# Designing a minibinder against a DUF4065 domain protein

The target is a DUF4065 domain-containing protein from Bacillota, and the sequence used here may be just one domain of it. Its binding site is a mix of helices and loops, with aromatic side chains lying among charged and polar ones.

Target sequence: MTYLEKNSIIIKQICENESELGKKKLQKFMYLIERKGVNLGLNYSIHYFGPYSSKLDNTMHILESDDKIVINTSRITHTIHLGEEPIEGNLEDNEQEAVNFVLSKFKDKSAYDLEAITTLDYVATEMLNGEGSDEQIIDKVKQIKGTKFTKEHLESNLKLLKQLEYV

The starting design is an 86-residue minibinder: MKRESRKERHERYERRRRRFIILDLQQFIDDYKQYLENSGNPGSENLKELLLREFEQKFDADDDDVEEYEEMKQIFIELIKKEFKQ

Backbone model:
């Protein structure tokens, strides 16, 4: 199964799980799924708004051009919906389990929370190589995000990431 | 001067955040100019409009970060003016 096929199936499931899916939120869900062990070929990097994959952005454009999704950009908040053409196929059982885990654990998180969560995870794993203290992780996140997140909010979400075995 | 005050730490974090935004947006501008150059459209008279349209296509805001989006867009507009003298 190609990366495009696998990513498409997962995007469909996220669209079905989320009533108002934005571009930033899709990036965060896909990040968390890849980090849970699904090889999606997304090659995330860090930006001011958190982890971001240009490959996922390209996949969304391909799906839009194929009428498989609709991206509404008429407002400042872009929304993603399933289109007229079906997305078909099935993940391997272990991949589906990872997707189900992420969607169940994070479905009620706001975009605000998901940004904190994914930025904390990226800093802890990619920037500090799993060798940072909680204090070092939080300091680096604040260097990226300024004062958007309080220390207490970051501490709470870092604890969540440890409980879910991401960090 | 042994300890950074809360105000000084806040200002340092906001300063670093703004620098990060500027670097991120400058990279976006450079990448788009390279894309246009590779596709045979360098130095388009409408480059500023094309960059702004591309920005609005790539970036959006969630309900809770509209202020951050507007700040980023304003920084982007300033970078465009600097780059293209408009």
């Amino acid at each position: 199964m190609t990366y495009l096929e696998k990513n498409s199936i997962i995007i469909k499931q996220i669209c079905e799980n989320e009533s108002e899916l934005g571009k930033k939120k899709l990036q965060k869900f896909m990040y968390l799924i890849e980090r849970k062990g699904v090889n999606l070929g997304l090659n995330y990097s860090i930006h001011y708004f958190g982890p971001y994959s240009s490959k996922l952005d390209n996949t969304m454009h391909i799906l839009e051009s194929d009428d498989k999704i609709v991206i509404n950009t008429s407002r400042i908040t872009h929304t993603i919906h399933l289109g007229e053409e079906p997305i078909e196929g099935n993940l391997e059982d272990n991949e589906q389990e990872a997707v189900n885990f992420v969607l169940s654990k994070f479905k009620d998180k706001s975009a605000y929370d998901l940004e904190a969560i994914t930025t904390l995870d990226y800093v802890a794993t990619e920037m500090l190589n799993g060798e940072g203290s909680d204090e070092q992780i939080i300091d680096k996140v604040k260097q990226i995000k300024g004062t958007k997140f309080t220390k207490e909010h970051l501490e709470s979400n870092l604890k969540l990431l440890k409980q879910l075995e991401y960090v | 001067m042994k300890r950074e005050s809360r105000k000084e730490r806040h200002e340092r974090y906001e300063r670093r955040r703004r620098r990060f935004i500027i670097l991120d947006l400058q990279q976006f501008i450079d990448d788009y100019k390279q894309y246009l150059e590779n596709s045979g459209n360098p130095g388009s008279e409408n480059l500023k409009e094309l960059l702004l349209r591309e920005f609005e296509q790539k970036f959006d805001a969630d309900d809770d970060d509209v202020e951050e989006y507007e700040e980023m867009k304003q920084i982007f507009i300033e970078l465009i003016k600097k780059e293209f003298k408009q």

Binder helix 1 lies against the target's Ile46 to Tyr48 loop and its Asp139 to Thr147 stretch. Helix 2, the following loop and helix 3 reach target residues including Lys24, Ile76, Tyr112 and Lys148.

All structures and binding changes here are computed, not measured. Each trial edits the working design, meaning the best one so far.

## Helix 1 and the acidic loop

Trial 1 combines Phe20Thr, Asp62Leu and Asp64Phe, and is predicted to underperform the starting design by a wide margin. Originally, binder Phe20 rests against target Ile46, His47, Tyr48 and Ile144. In the binder's loop, Asp62 touches target Ala111 and Asp64 hydrogen-bonds to the backbone of target Tyr112. The variant cannot be placed reliably on the target, so its contacts are unknown. Losing the ring could be costly, as could making the loop greasy. The edits are dropped.

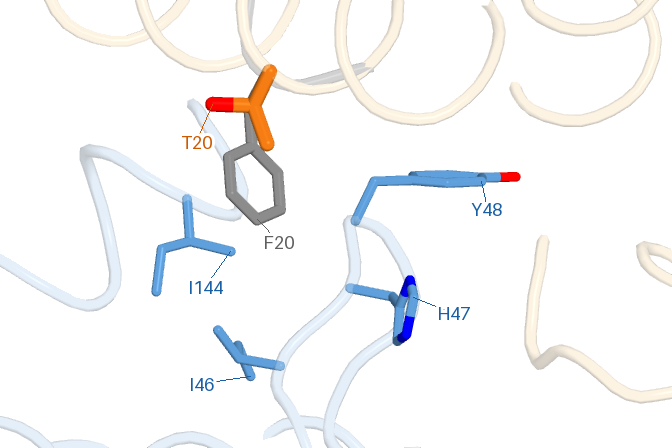
Phe20Thr laid onto the earlier design's pose, with the old side chain gray, the new one orange, and target Ile46, His47, Tyr48 and Ile144 blue. In every panel, a dashed line is a polar contact in that particular model; the text counts only contacts that most of the models share.

## Where the loop joins helices 2 and 3

With Lys58Gln in place in trial 2, the target is predicted to be engaged better. The lysine in binder helix 2 leans on target Tyr52, whereas glutamine only grazes target Lys23, Tyr52 and Asp57. Removing a positive charge near that target lysine may help. Elsewhere, binder Arg17 gains a hydrogen bond to target Tyr48, although binder Met72 loses touch with that ring. Gln58 is carried forward.

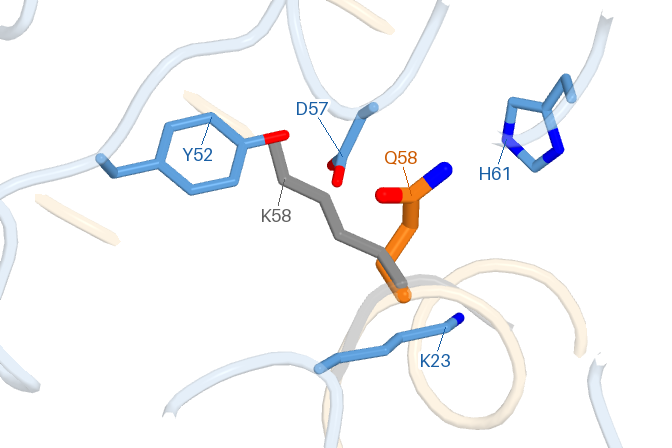
Lys58Gln beside target Lys23, Tyr52, Asp57 and His61.

In trial 3, the predicted effect of Phe59Tyr and Val66Glu on binding is an improvement. Either ring at binder position 59 only brushes target His78. Glu66, in binder helix 3, settles against target Ile76, which valine hardly reached, and binder Met72 regains target Tyr48. Glutamate's longer side chain may make the difference, but neither edit is tested alone. Both join the working design.

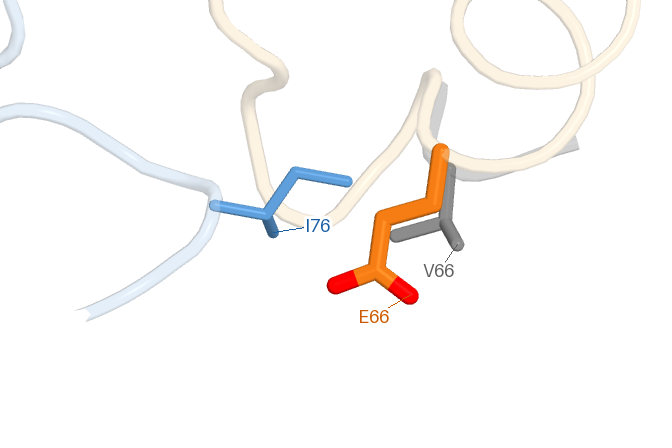
Val66Glu next to target Ile76.

## Along the face of helix 1

Carrying Glu14Tyr and Glu70Gly in trial 4, the binder is predicted to be severely impaired. Binder Glu14 hydrogen-bonds to the backbone and side chain of target Thr147, while binder Glu70 makes only glancing contact with target Ile76. No dependable bound arrangement emerges for the variant. Tyrosine may be unable to replace the carboxylate's hydrogen bonds, and glycine may loosen helix 3. Neither edit is kept.

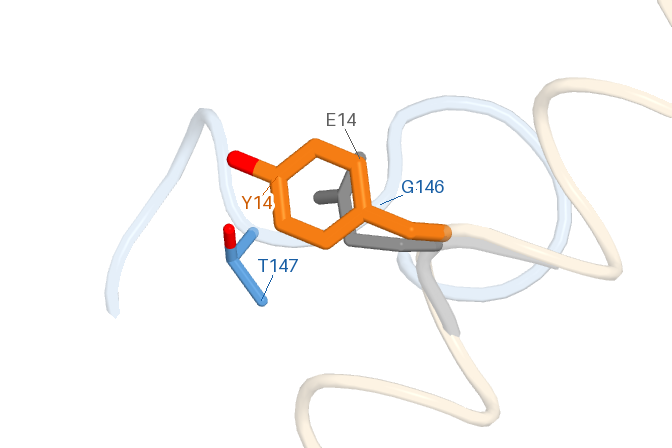
Glu14Tyr laid onto the earlier design's pose, near target Gly146 and Thr147.

Trial 5 has the binder take on Arg16Gln, Ile21Met and Ile77Leu, and the computed result is better binding. The partners stay the same: binder position 16 lies against target Gln143, binder position 21 against target Tyr48, and binder position 77 has no lasting contact. The contacts therefore leave the gain unexplained, though flexible methionine might fit the tyrosine ring more closely than branched isoleucine. All three edits are carried forward.

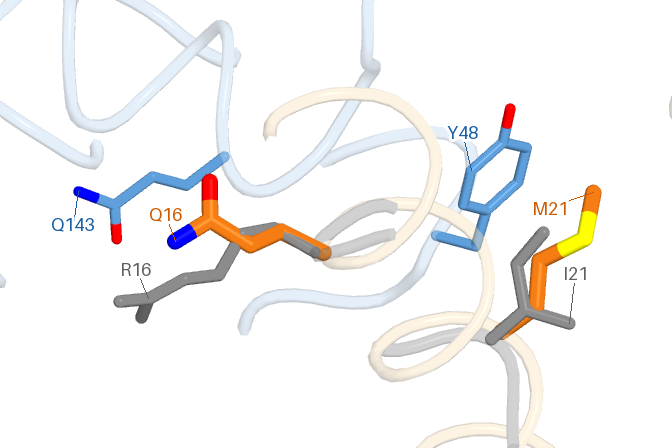
Arg16Gln and Ile21Met with target Gln143 and Tyr48.

Following Phe20Leu and Met21Leu in trial 6, the binder is expected to bind far more weakly. Binder Leu21 still meets target Tyr48, but binder Leu20 keeps only target Ile144, giving up Ile46, His47 and Tyr48. This suggests that being hydrophobic is not enough at position 20, where a broad ring spans separate stretches of the target. A salt bridge that the working design makes between binder Asp64 and target Lys148 also disappears. The binder keeps Phe20 and Met21.

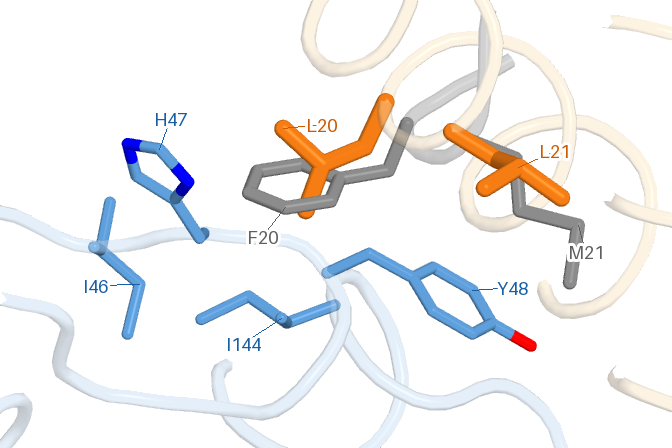
Phe20Leu and Met21Leu among target Ile46, His47, Tyr48 and Ile144.

Trial 7, Arg17Met with Glu56Phe, falls far short of the working design in predicted binding. Methionine at binder position 17 preserves arginine's packing against target Tyr48, Ile144, Lys145 and Gly146, but loses its hydrogen bond to Tyr48. Binder position 56 only skims target His78 before and after, so the new ring finds little to cover. The missing hydrogen bond may contribute, along with the loss of binder Asp64's salt bridge to target Lys148. Both edits are discarded.

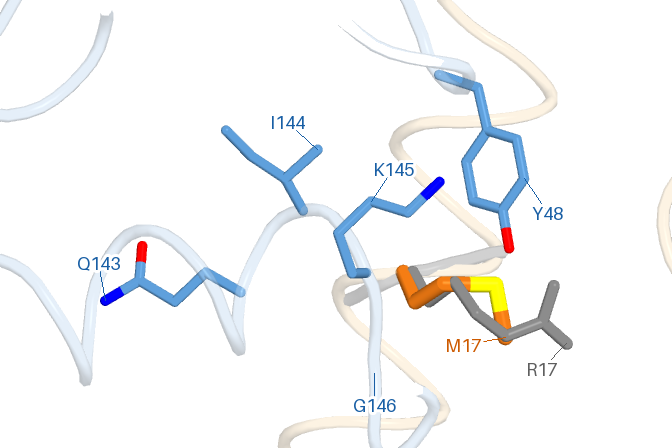
Arg17Met with target Tyr48 and the stretch from Gln143 to Gly146.

With Phe20Tyr, Gln57His and Asp64Asn in trial 8, modelled engagement of the target is worse. Binder Tyr20 hydrogen-bonds to target Lys140 and lies against target Gln143 and Ile144, leaving the Ile46 to Tyr48 loop. Its hydroxyl may draw the ring away toward a polar partner. Binder His57 retains the backbone hydrogen bond to target Lys23, while binder Asn64 trades a salt bridge for hydrogen bonds to target Glu115 and Lys148. Despite these new bonds, the set is not kept.

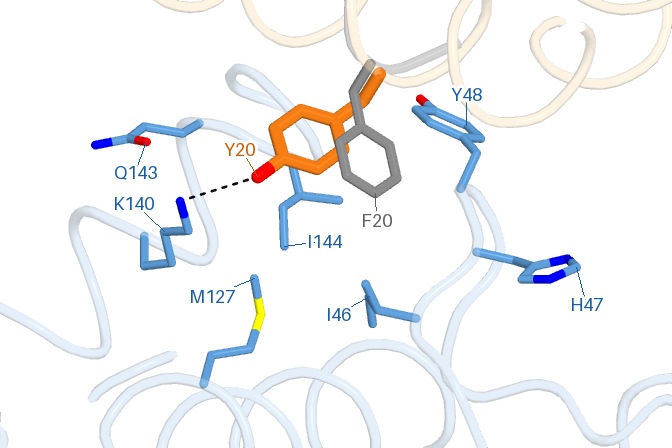
Phe20Tyr with target residues including Ile46, His47, Tyr48, Lys140 and Ile144.

## Facing target Asp139 to Lys148

The computed effect of Tyr13Arg, Gln58Lys and Ala61Arg in trial 9 is a large reduction in binding. Binder Tyr13 hydrogen-bonds to target Asp139 and spreads across target Lys142, Gln143 and Gly146. Arginine forms a salt bridge with that aspartate but keeps only the packing against Lys142. In the loop, binder Arg61 loses alanine's backbone hydrogen bonds to target Ile76 and Thr77. Binder Lys58 gains a hydrogen bond to target His47, yet reverses an edit that helped on its own. Any of the three could contribute, and none is kept.

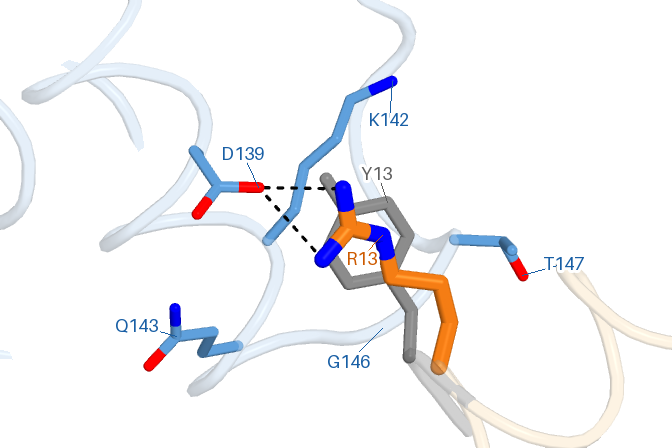
Tyr13Arg beside target Asp139, Lys142, Gln143, Gly146 and Thr147.

Carrying Glu14Arg and Gln16Glu in trial 10, the binder is greatly impaired in predicted binding. Binder Glu16 touches target Gln143 as glutamine did, but binder Arg14 loses the hydrogen bonds to target Thr147 and finds no stable partner. Glutamate can accept hydrogen bonds from a backbone amide and a hydroxyl, whereas arginine is a donor. Together with trial 4, this suggests that position 14 benefits from a carboxylate, although both trials include another edit. The working design is unchanged.

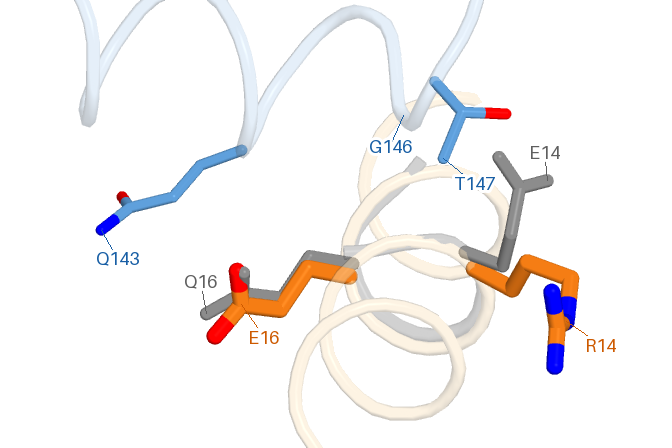
Glu14Arg and Gln16Glu with target Gln143, Gly146 and Thr147.

Were the binder to adopt trial 11's Arg12Pro and Glu68Arg, the expected result would be a large loss of binding. Glu68, in binder helix 3, forms salt bridges with target Lys145 and Lys148. Arginine keeps a hydrogen bond to target Tyr48 but forfeits the bridges and puts positive charge beside Lys148. Binder Arg12 scarcely meets target Asp139, so proline removes little direct contact, but it could distort helix 1. Charge repulsion and helix damage are both plausible, and the pair is dropped.

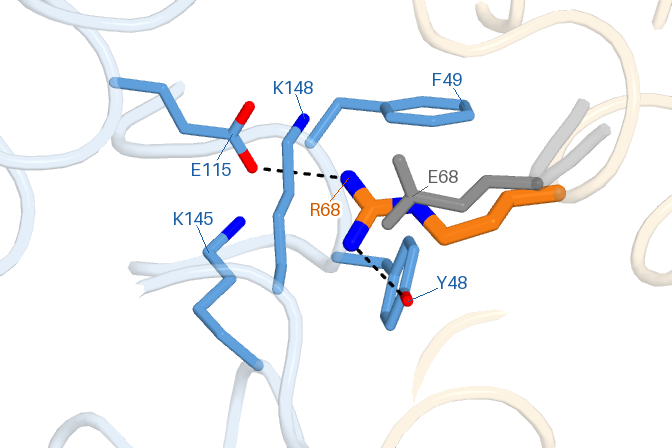
Glu68Arg among target Tyr48, Phe49, Glu115, Lys145 and Lys148.

## The binder's loop and the target's aromatic loop

Following Ala61Phe, Asp64Tyr and Asp65Trp in trial 12, predicted binding is much weaker. Binder Asp64 and Asp65 pair with target Lys148 and Lys24, respectively. The tyrosine that replaces the first only grazes its lysine, and the tryptophan has no persistent contact. Binder Phe61 still touches target Ile76, but without alanine's backbone hydrogen bonds. Both aspartates sit near the like charge of target Glu115, yet removing that repulsion apparently cannot make up for the lost polar contacts. The loop stays as it was.

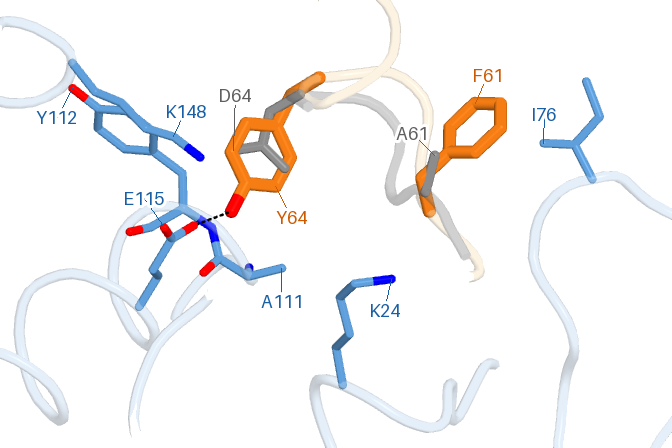
Asp64Tyr and Ala61Phe with target Lys24, Ile76, Ala111, Tyr112, Glu115 and Lys148.

With Asp24Arg alone in trial 13, the target is predicted to be engaged far less well. Asp24, in binder helix 1, nestles against target His47 and Tyr48 and hydrogen-bonds to the latter's backbone. Arginine bonds to the backbone of target Ile46 instead. Binder Phe20 also loses target His47, and binder backbone hydrogen bonds to target Lys23 and Lys24 vanish. This loss belongs to a single edit, and suggests that a short acceptor fits here where a long, positive donor unsettles the wider interface. The binder keeps Asp24.

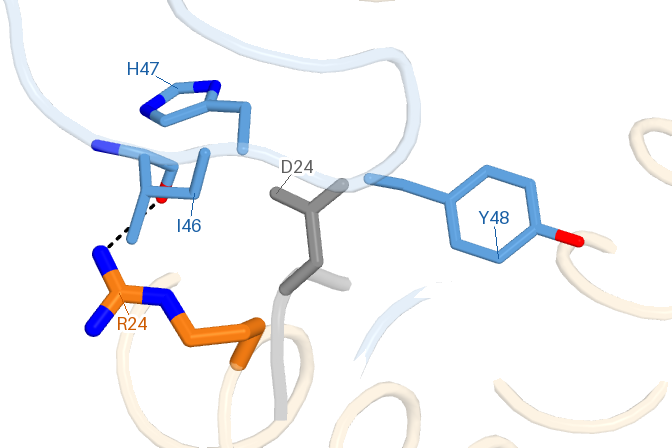
Asp24Arg beside target Ile46, His47 and Tyr48.

In trial 14, the predicted effect of Met21Val is a reduction in binding. Both side chains touch target Tyr48, so the local contacts do not explain it, though binder Asp64 loses its salt bridge to target Lys148. Short, branched valine may fit the ring less well, which would be consistent with the isoleucine and leucine comparisons in trials 5 and 6. Methionine stays.

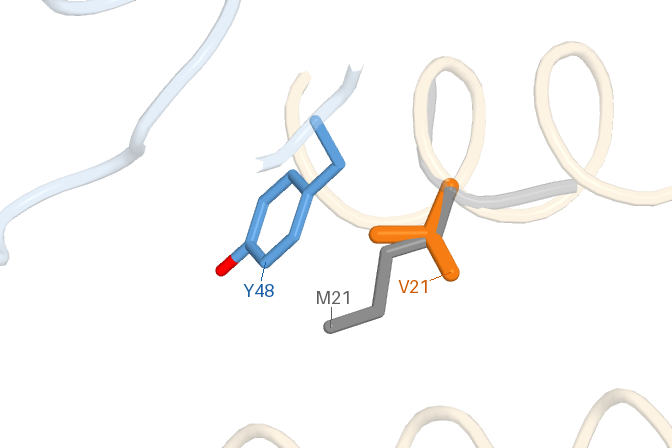
Met21Val against target Tyr48.

Carrying Gln57Arg and Ala61Leu in trial 15, the binder is impaired in computed binding. Binder Arg57 keeps the backbone hydrogen bond to target Lys23 and adds a salt bridge with target Asp57. Binder Leu61 reaches target Phe49, and its backbone pairing shifts from target Ile76 to Thr77. Meanwhile, binder Asp60 loses its bond to target Lys24, and binder Asp64 leaves target Tyr112. The larger residue at 61 may rearrange the loop at a cost greater than these gains. Neither edit is carried forward.

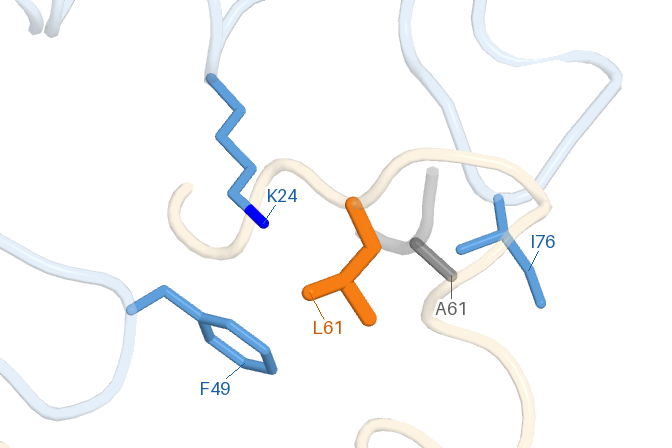
Ala61Leu with target Lys24, Phe49 and Ile76.

## What this target wants from a binder

The best design overall comes from trial 5. It carries Arg16Gln, Ile21Met, Lys58Gln, Phe59Tyr, Val66Glu and Ile77Leu, and is predicted to bind far better than the start, with a confidently modelled interface.

Final sequence: MKRESRKERHERYERQRRRFMILDLQQFIDDYKQYLENSGNPGSENLKELLLREFEQQYDADDDDEEEYEEMKQIFLELIKKEFKQ

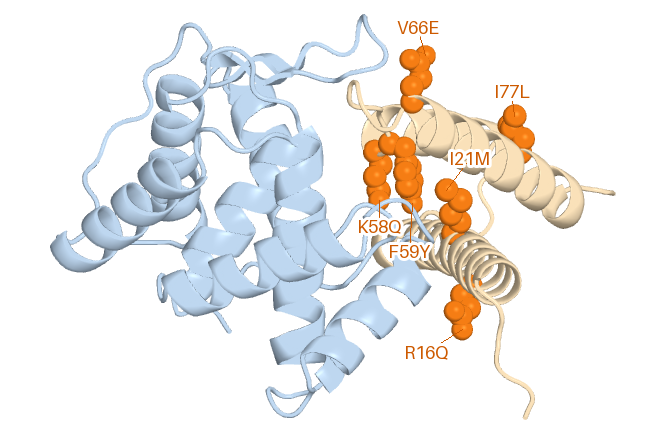
The final complex, with the target pale blue, the binder pale orange and side chains that differ from the start as orange spheres.

On binder helix 1, the predictions favor Phe20 bridging the target's aromatic loop and Ile144, with flexible Met21 and hydrogen-bonding Arg17 and Asp24 gathered around target Tyr48. They also favor keeping the ring and hydroxyl of binder Tyr13 near target Asp139, and the carboxylate of binder Glu14 at target Thr147.

Further along the binder, they favor neutral Gln58 and a small Ala61 whose backbone can pair with the target. Acidic residues at binder positions 64, 65 and 68 complement target Lys24, Lys145 and Lys148.

The clearest things to avoid, each isolated by a single edit, are arginine at binder position 24, valine at 21 and lysine at 58. Less directly, the predictions for combined edits argue against replacing binder Phe20, reversing the charge at 14 or 68, crowding the loop with bulky side chains, and putting proline or glycine into the helices.